Substitutions in a minibinder against tRNA methyltransferase 10 homolog A

The starting design was a 73-residue minibinder of three helices, set against a largely helical surface of tRNA methyltransferase 10 homolog A from Testudines. All structures and binding outcomes described here were computed, and none was measured.

Target sequence: MSSEMPTENPLSAEVPGVEEKINSNDSQVKKGEPASDKAESVGVMSKRQMKKLMKQKQWEEQRDLRRQKRKEKRQKRKLERQYQLESNNEGSARKRMRMDVVPSTLRLIIDCSFDNLMVLKDVKKLHKQIQRCYAENRKALHPVQFYLTSHGGQLKDNMNENDKGWVNWKDIRISSEHYNELMKKEDLVYLTSDSPDVLNELDETKAYIIGGLVDHNHHKGLTYKKAVEQGIGHAQLPLGNFVKMNSRKVLAVNHVFEIILSYLEKRDWKEAFFSVLPPRKGASPLGEANDSSKCELHEKEAGEDNSDSD

Starting binder sequence: MDFFEDFEDLFEEMDEEVRRKFESQAYSMGPRGGDKALALLEDEDKGEEVLQQFMRQYDEDDFDFESFLAQFQ

The predicted pose of the binder on its target:
């Protein structure tokens, strides 16, 4: 109860050096106002309900244009197929020979050992964040070696109940064992915003750990203390150089994961961060400016009220 | 491996967060989990309705993606 204070714009990661052990998940707001076709006669729609209806309406208004584009695309495919049959040319495998996915050897672990510190609502939020990590890894040009460690408890029960497909996930290792049993201690680096050490580059021979904990205010410093007590490496992401730290927000598990995937592709922390969490108001480059105009991640959480529908 | 590369026109102008939630749920159904979603999106009429209904329902407390897709088969 006392740790309930989900922030407004919980994903306003204005605190780039912050580690992801926390969810910036919003509080749950009732959706007593279903988005029915049109009987929005209540007259008391919230701002967020109106924004959702506007976005939905904008998308629906483009329906004819989308249908036309699909017809043109289908026609193009028929012509290309006919051309390939007539040309008898096997050298046009460019679409099949596009850039191959080149997996990274970097190991990225979500430490699920905090299960009993979370109420079910937070466990469900963690589950959704893990689903996002999985999907983004499957799409990545350089997928990481993805691990869930200490998998069990409420999280496993929730996954079995609400997402049975996880048993068929590919390219992920899900284990009930702790990461210390799976990895050499010298390879481990716990990512935590409380670490005094700032990571400069990713070392693909290492195993980096993201704390699987959705907790806004209750467990500050927990992951750092855990790393120190276990005698393993720890570091924070080098984001303070690009983003103003006007208010401290902890990055969600999936945001840390996605930033790492983007870094492996771009090899630039600034580009990686902003590709995942775009600034709303032209964040300043170089944290030296340290003005308040940088890094407002308000839009990423535009659906903050709806994300509480869990 | 991008399940939805050929369907970018369907997602055009859609709220990026909603699009990512659809993709995330499709991927989480497993290695072939996207096949059901892709088959529905390939159908010209069903694809539009599936996405329209997803935008209305995705944030409900007990939303189940697999049961949702089954409604359109």
């Amino acid at each position: 109860m006392s740790s309930e204070m989900p922030t407004e714009n919980p994903l306003s990661a204005e605190v780039p050096g912050v580690e992801e052990k926390i969810n910036s998940n919003d509080s749950q707001v009732k959706k007593g106002e279903p988005a029915s076709d049109k009987a929005e006669s209540v007259g008391v729609m919230s701002k967020r309900q109106m924004k959702k209806l506007m976005k939905q309406k904008q998308w629906e208004e483009q329906r004819d244009l989308r249908r036309q584009k699909r017809k043109e695309k289908r026609q193009k495919r028929k012509l290309e197929r006919q051309y390939q049959l007539e040309s008898n040319n096997e050298g046009s495998a460019r679409k099949r020979m596009r850039m191959d996915v080149v997996p990274s050897t970097l190991r990225l672990i979500i430490d699920c050992s905090f299960d009993n510190l979370m109420v079910l609502k937070d466990v469900k939020k963690l589950h959704k964040q893990i689903q996002r990590c999985y999907a983004e890894n499957r799409k990545a040009l350089h997928p990481v070696q993805f691990y869930l460690t200490s998998h069990g408890g409420q999280l496993k029960d929730n996954m079995n109940e609400n997402d049975k497909g996880w048993v068929n996930w590919k390219d992920i290792r899900i284990s009930s064992e702790h990461y210390n049993e799976l990895m050499k201690k010298e390879d481990l680096v716990y990512l935590t915003s409380d670490s005094p050490d700032v990571l400069n580059e990713l070392d693909e021979t290492k195993a980096y750990i993201i704390g699987g904990l959705v907790d806004h205010n209750h467990h500050k410093g927990l992951t750092y203390k855990k790393a120190v007590e276990q005698g393993i490496g720890h570091a924070q992401l080098p984001l303070g150089n690009f983003v103003k730290m006007n208010s401290r927000k902890v990055l969600a598990v999936n945001h840390v994961f996605e930033i790492i995937l983007s870094y492996l592709e771009k090899r630039d922390w600034k580009e990686a961060f902003f590709s995942v969490l775009p600034p709303r108001k032209g964040a300043s480059p170089l944290g030296e400016a340290n003005d308040s105009s940088k890094c407002e991640l308000h839009e990423k959480e535009a659906g903050e009220d709806n994300s509480d529908s869990d | 491996m991008d399940f939805f590369e050929d369907f970018e026109d369907l997602f055009e102008e859609m709220d990026e967060e909603v699009r990512r939630k659809f993709e995330s749920q499709a991927y989480s159904m497993g290695p072939r989990g996207g096949d059901k979603a892709l088959a529905l999106l390939e159908d010209e009429d069903k694809g539009e309705e599936v996405l329209q209904q997803f935008m209305r329902q995705y944030d409900e407390d007990d939303f189940d993606f697999e049961s949702f897709l089954a409604q359109f088969q």

The binder spanned two regions of the target, both rich in lysine and arginine. On one side, binder Met14 from helix 1 and Leu51 and Met55 from helix 3 gathered around target Trp59, while acidic residues formed salt bridges along the target from Lys52 to Arg77. On the other side, binder Glu23, Ser24, Tyr27, Ser28 and Pro31 met target residues in the stretches from Gln131 to Lys139 and from Asn168 to Lys170. Each mutant was built on the current lead, initially this design, and compared with it.

When V18A was modeled, the complex with the target was destabilized. Neither valine nor alanine at this helix 1 position kept a steady target contact, but the binder shifted. Its Asp6 lost a backbone hydrogen bond with target Lys73, and its Tyr27 and Pro31 lost contact with target Tyr134 and Asn168, respectively. The cost therefore seemed indirect, perhaps a change in how the helix settled in this sequence. The substitution was set aside.

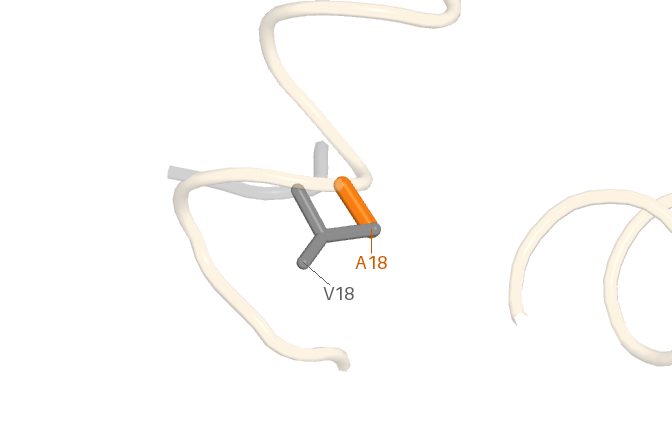
V18A, with the old side chain in gray and the new one in orange; target residues, blue in the close-ups, are too distant to be drawn here. Here and below, any dashes link polar atoms that lie close in one sampled model; the text counts only contacts that most of the models share.

The predicted affinity of F7W/Q52Y was severely compromised. Binder Phe7 in helix 1 had only grazed target Arg70 and Lys73, whereas Gln52 in helix 3 had rested against target Glu60 and hydrogen bonded to it. The mutant could not be placed reliably. Both substitutions added bulk, and tyrosine may have spoiled the fit at Glu60, but their effects could not be separated. Neither was kept.

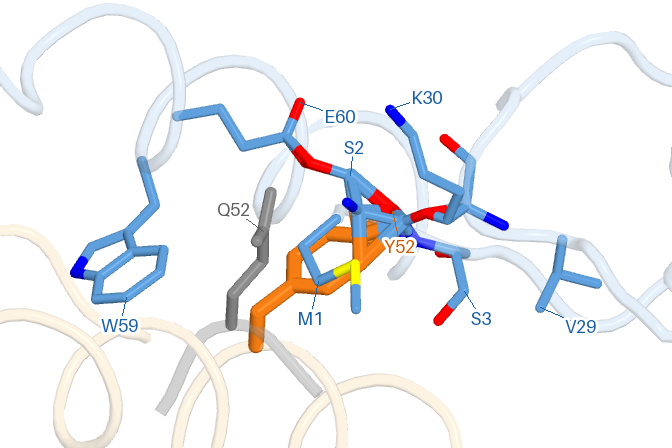
Q52Y, with target residues including Trp59 and Glu60.

When introduced into this binder, S28L was predicted to impair binding greatly. Binder Ser28 in helix 1 had nestled against target Gln131 and Trp169, making a backbone hydrogen bond with the latter. With leucine, no dependable binding arrangement emerged. A larger, nonpolar side chain probably did not fit where the helix approached the target so closely, and serine was retained.

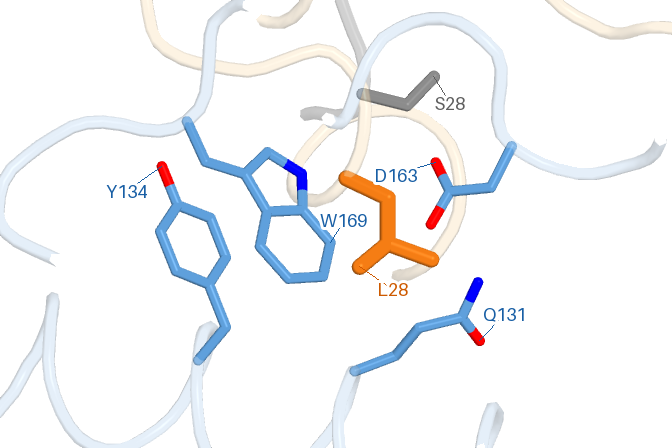
S28L, with target Gln131, Tyr134, Asp163 and Trp169.

If F7V were made, binding would probably be about the same. Valine preserved a glancing contact with target Arg70 and gave up the one with Lys73. As the binder shifted, its Glu12 settled against target Lys69 and its Asp6 lost the backbone hydrogen bond with Lys73. The aromatic ring at binder position 7 thus appeared to contribute little, and the starting design remained the current lead.

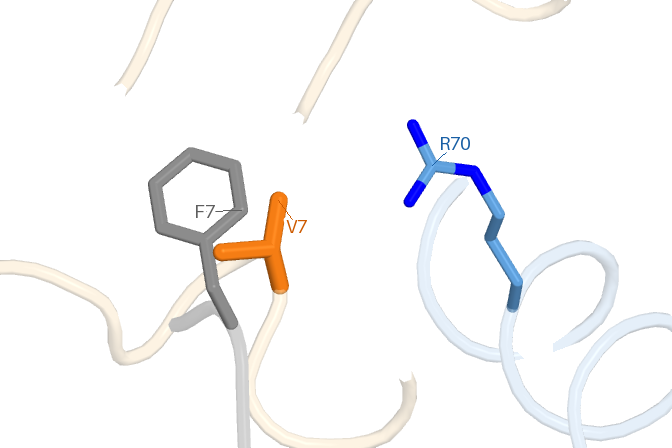
F7V, with target Arg70.

For E12Q, the predicted direction of binding was upward. Binder Glu12 in helix 1 had formed a salt bridge with target Lys69, while the neutral glutamine had no lasting target contact. In the adjusted pose, binder Phe11 gained contact with target Gln62 and binder Glu48 paired with target Arg70. Against that, binder Arg19 came near the like charge of Arg70, binder Asp6 lost its links to target Lys73 and Arg77, and binder Leu10 lost a backbone hydrogen bond with Trp59. These mixed changes did not clearly explain the gain, although releasing one salt bridge may have allowed a better overall fit. E12Q was carried forward.

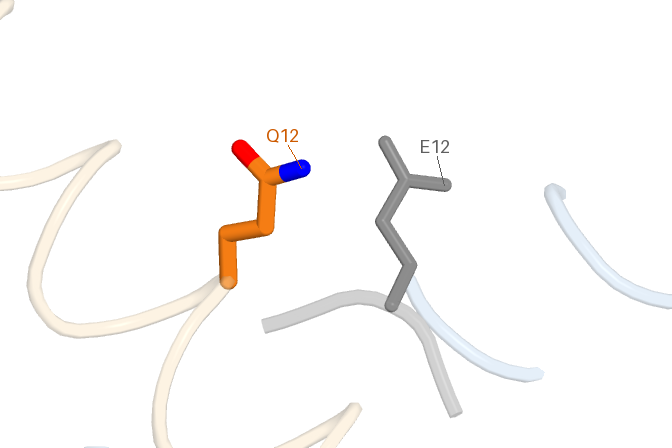
E12Q, with the old binder laid onto the new pose and no target residue near enough to be drawn.

When E23K/E48D was modeled, the complex was strongly destabilized. Binder Glu23 in helix 1 had paired with target Lys139. Binder Glu48 in helix 3 had lain against target Arg63 and Arg66 and formed salt bridges with Arg66 and Arg70. The mutant had no trustworthy placement. Lysine would have brought a positive charge toward Lys139, and aspartate would have shortened the reach toward the arginines, so either could have been responsible. Both were discarded.

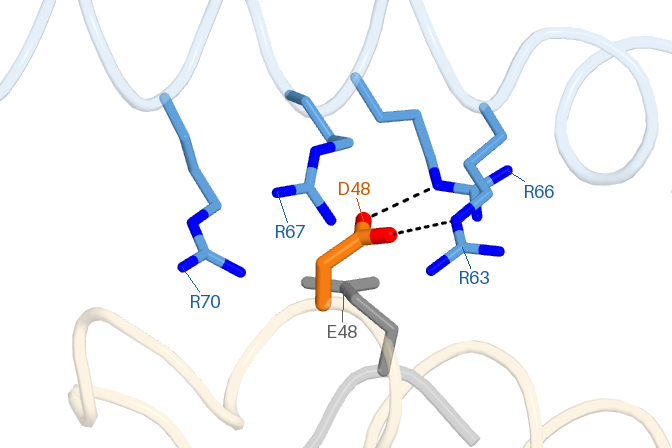
E48D, with target Arg63, Arg66, Arg67 and Arg70.

The computed affinity of Y27I/D61W was heavily compromised. Binder Tyr27 in helix 1 had spread across target Tyr134, Ala135, Arg138 and Lys139, and binder Asp61, in the loop after helix 3, had made a backbone hydrogen bond with target Lys124. The mutant's position on the target was uncertain. Isoleucine lacks the broad face of an aromatic ring, and tryptophan replaced a small acid with a bulky group near a lysine. Neither substitution was tested alone, and neither was kept.

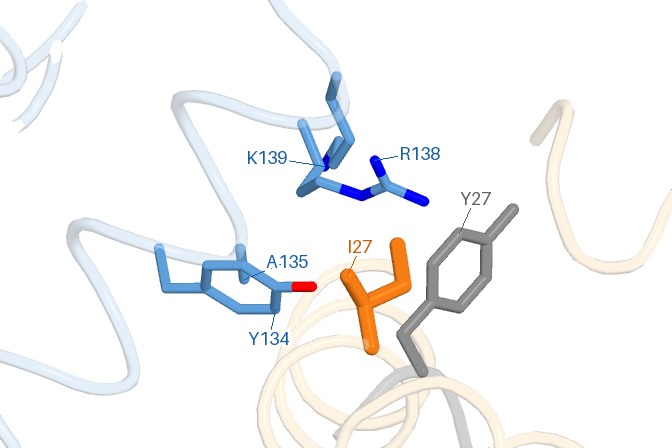
Y27I, with target Tyr134, Ala135, Arg138 and Lys139.

Introduced into the current lead, F11L improved predicted binding. Binder Phe11 in helix 1 had contacted target Gln62, Leu65, Arg66 and Lys69, whereas leucine kept Gln62 and reached Trp59. Salt bridges appeared between binder Glu13 and target Arg280 and between binder Asp59 and target Lys52, while binder Glu48 lost contact with Arg63. Joining the nonpolar cluster around Trp59 was plausibly worth more than the ring's wider contact with mostly polar residues. F11L was carried forward with E12Q.

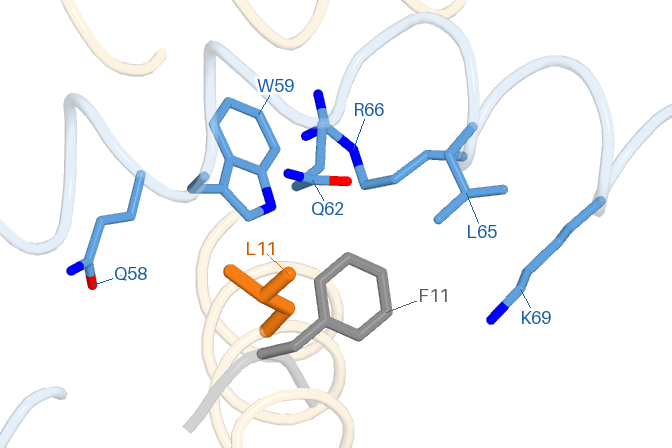
F11L, with target Gln58, Trp59, Gln62, Leu65, Arg66 and Lys69.

If Y58V were made, binding would probably be much weaker. Binder Tyr58 in helix 3 had leaned on target Lys128 and shared a backbone hydrogen bond with it, and the valine mutant found no convincing pose. A tyrosine ring can cover the long hydrocarbon portion of lysine, while valine is short and also less favorable in a helix. Either difference may have mattered, and Tyr58 stayed.

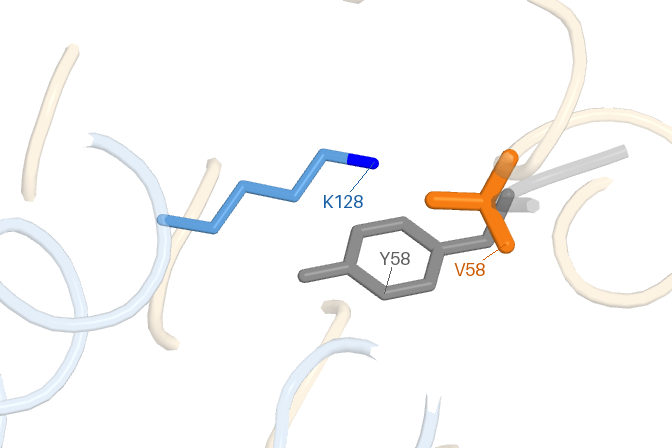
Y58V, with target Lys128.

For V18A/E49D, predicted binding moved upward. Binder Val18 had lacked a steady target contact, but in the shifted pose Ala18 sat against target Trp59. Binder Asp49 in helix 3 preserved the salt bridge that glutamate had made with target Arg63. Binder Pro31 gained contact with target Asn168 and Lys170, and target Arg70 gained a salt bridge with binder Glu42 while losing one with Asp15. Binder Met55 lost its packing against target Gln56.

Alanine may have let helix 1 approach Trp59 more closely. However, V18A alone had been unfavorable in the starting design, so the gain could have come from E49D, from the pair, or from the setting created by F11L and E12Q. Both substitutions entered the current lead.

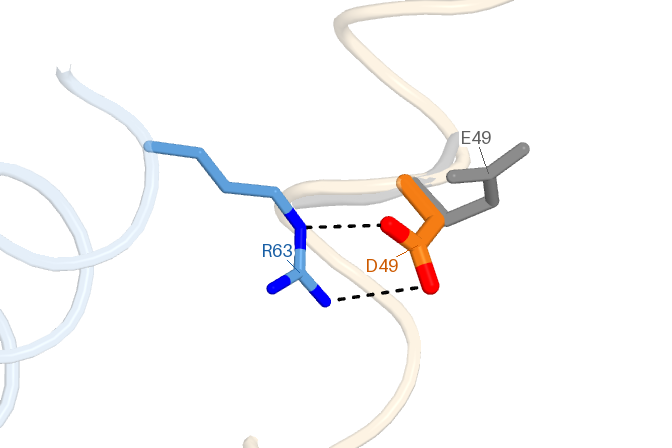
E49D, with target Arg63 and the old binder laid onto the new pose.

When R20L was modeled, the complex was greatly destabilized. Binder Arg20 in helix 1 had lain against target Arg132 despite their like charges. Leucine contacted target Lys128 and Gln131 instead, and the binder moved. Its Met14 gained contact with target Gln56, but its Glu13 left Pro278, and its Glu17 and Glu23 lost their salt bridges with Arg132 and Lys139. Removing an apparent repulsion seemed to cost the surrounding network of charge pairs, so Arg20 was retained.

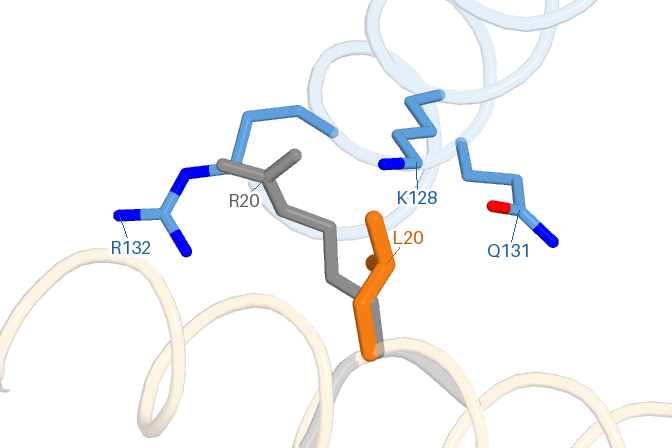
R20L, with target Lys128, Gln131 and Arg132 and the old binder laid onto the new pose.

The predicted affinity of R56K was essentially unaltered. Binder Arg56 in helix 3 had formed a salt bridge with target Glu60, whereas lysine only brushed Gln56 and Glu60. With a shift in pose, a backbone hydrogen bond with target Arg67 passed from binder Glu44 to Asp45. The salt bridge appeared dispensable, but the substitution offered no advantage and was not adopted.

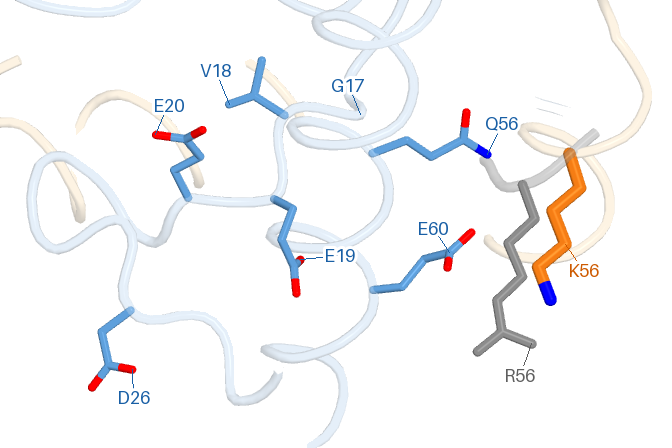
R56K, with target residues including Gln56 and Glu60.

When introduced into this binder, K21Y sharply impaired predicted binding. Binder Lys21 in helix 1 had made only marginal contact with target Arg132. Tyrosine lay more fully against that arginine, but the binder took up a different pose. The ring may have been incompatible with the earlier arrangement, in which binder Glu17, Arg20 and Ser24 already surrounded Arg132. The current lead was unchanged.

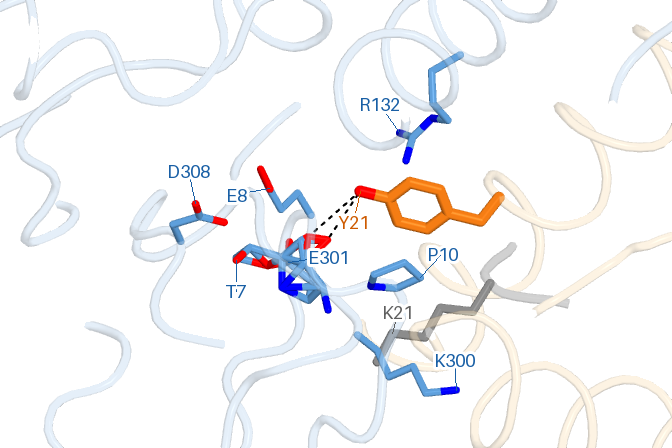
K21Y, with target residues including Arg132.

If D43Q were made, binding would probably be largely untouched. Binder Asp43, in the loop between helices 2 and 3, had skimmed target Arg74. Glutamine made a backbone hydrogen bond with target Arg70, while binder Glu13 lost contact with Pro278. The negative charge at this loop position seemed to matter little, consistent with its lack of a salt bridge. D43Q was not carried forward.

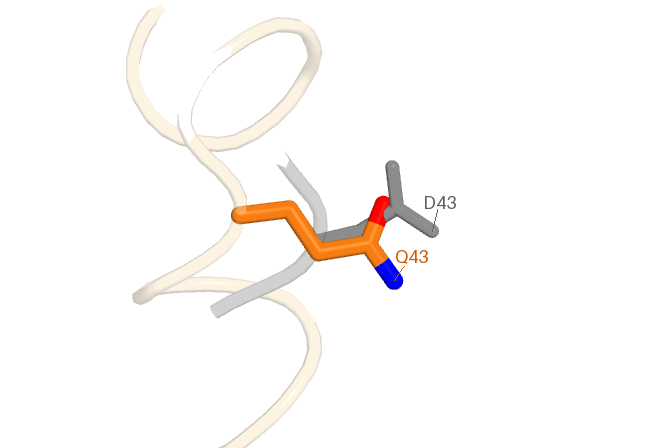
D43Q, with no target residue near enough to be drawn.

For S24F, the predicted direction of binding was steeply downward. Binder Ser24 in helix 1 had sat directly against target Arg132, and no reliable complex was obtained with phenylalanine. As at binder position 28, one helical turn away, the likely cause was a large side chain in a space suited to a small one. Serine was kept.

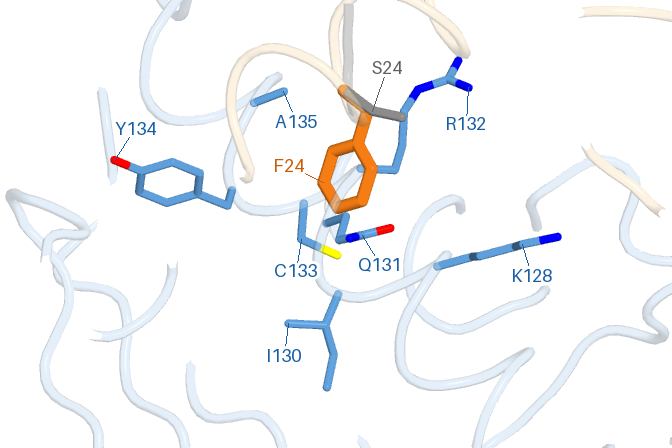
S24F laid onto the earlier design's pose, with target residues including Lys128, Gln131, Arg132 and Ala135.

When Y58M was modeled, the complex was severely destabilized. Methionine scarcely reached target Lys128, losing the close contact and backbone hydrogen bond of binder Tyr58. The pose shifted, and binder Asp61 lost its backbone hydrogen bond with target Lys124. Because methionine suits helices well, loss of the tyrosine side chain was a better shared explanation for Y58M and Y58V than helix stability. The substitution was rejected.

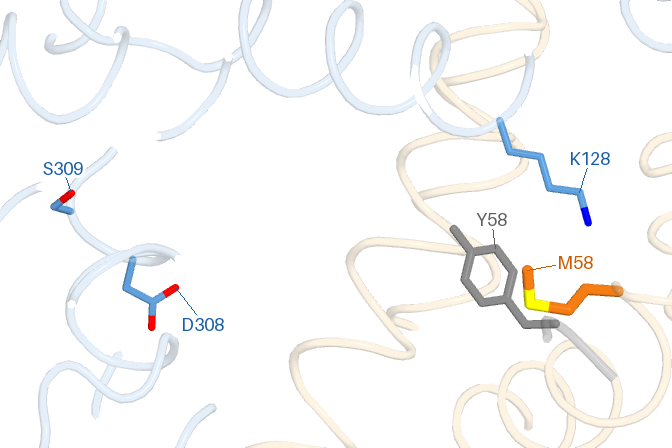
Y58M, with target Lys128, Asp308 and Ser309.

The best design overall was F11L/E12Q/V18A/E49D. Its predicted binding was far better than that of the starting design, and its interface was modeled with confidence.

Final binder sequence: MDFFEDFEDLLQEMDEEARRKFESQAYSMGPRGGDKALALLEDEDKGEDVLQQFMRQYDEDDFDFESFLAQFQ

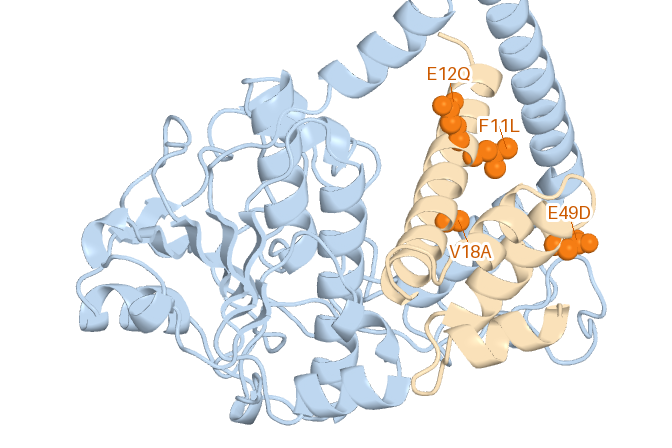
The whole final complex, with the target in pale blue, the binder in pale orange and the side chains that differ from the start as orange spheres.

The predictions favored a compact nonpolar cluster around target Trp59, supplied by binder Leu11, Met14, Ala18, Leu51 and Met55, with Gln52 alongside. Leucine was preferred to phenylalanine at position 11, while alanine at 18 was supported only in combination with the other retained substitutions. Around this cluster, acidic binder residues matched the target's positive charges: Glu17 with Arg132, Glu23 with Lys139, and Asp15, Glu42, Asp45, Glu48 and Asp49 with the arginines from Arg63 to Arg70. Not every charge was needed, since binder position 12 did better as glutamine and position 43 tolerated it. Binder positions 7 and 56 also accepted valine and lysine, respectively.

Against the target region from Lys128 to Lys139, the predictions favored small side chains at binder positions 24 and 28, arginine at 20 and tyrosine at 58. They also supported keeping binder Glu23, Tyr27, Glu48, Gln52 and Asp61, although that evidence came only from paired substitutions. The changes to avoid were added bulk at binder positions 21, 24 and 28, loss of the ring at 58, and replacement of Arg20 merely because it lay near a like charge.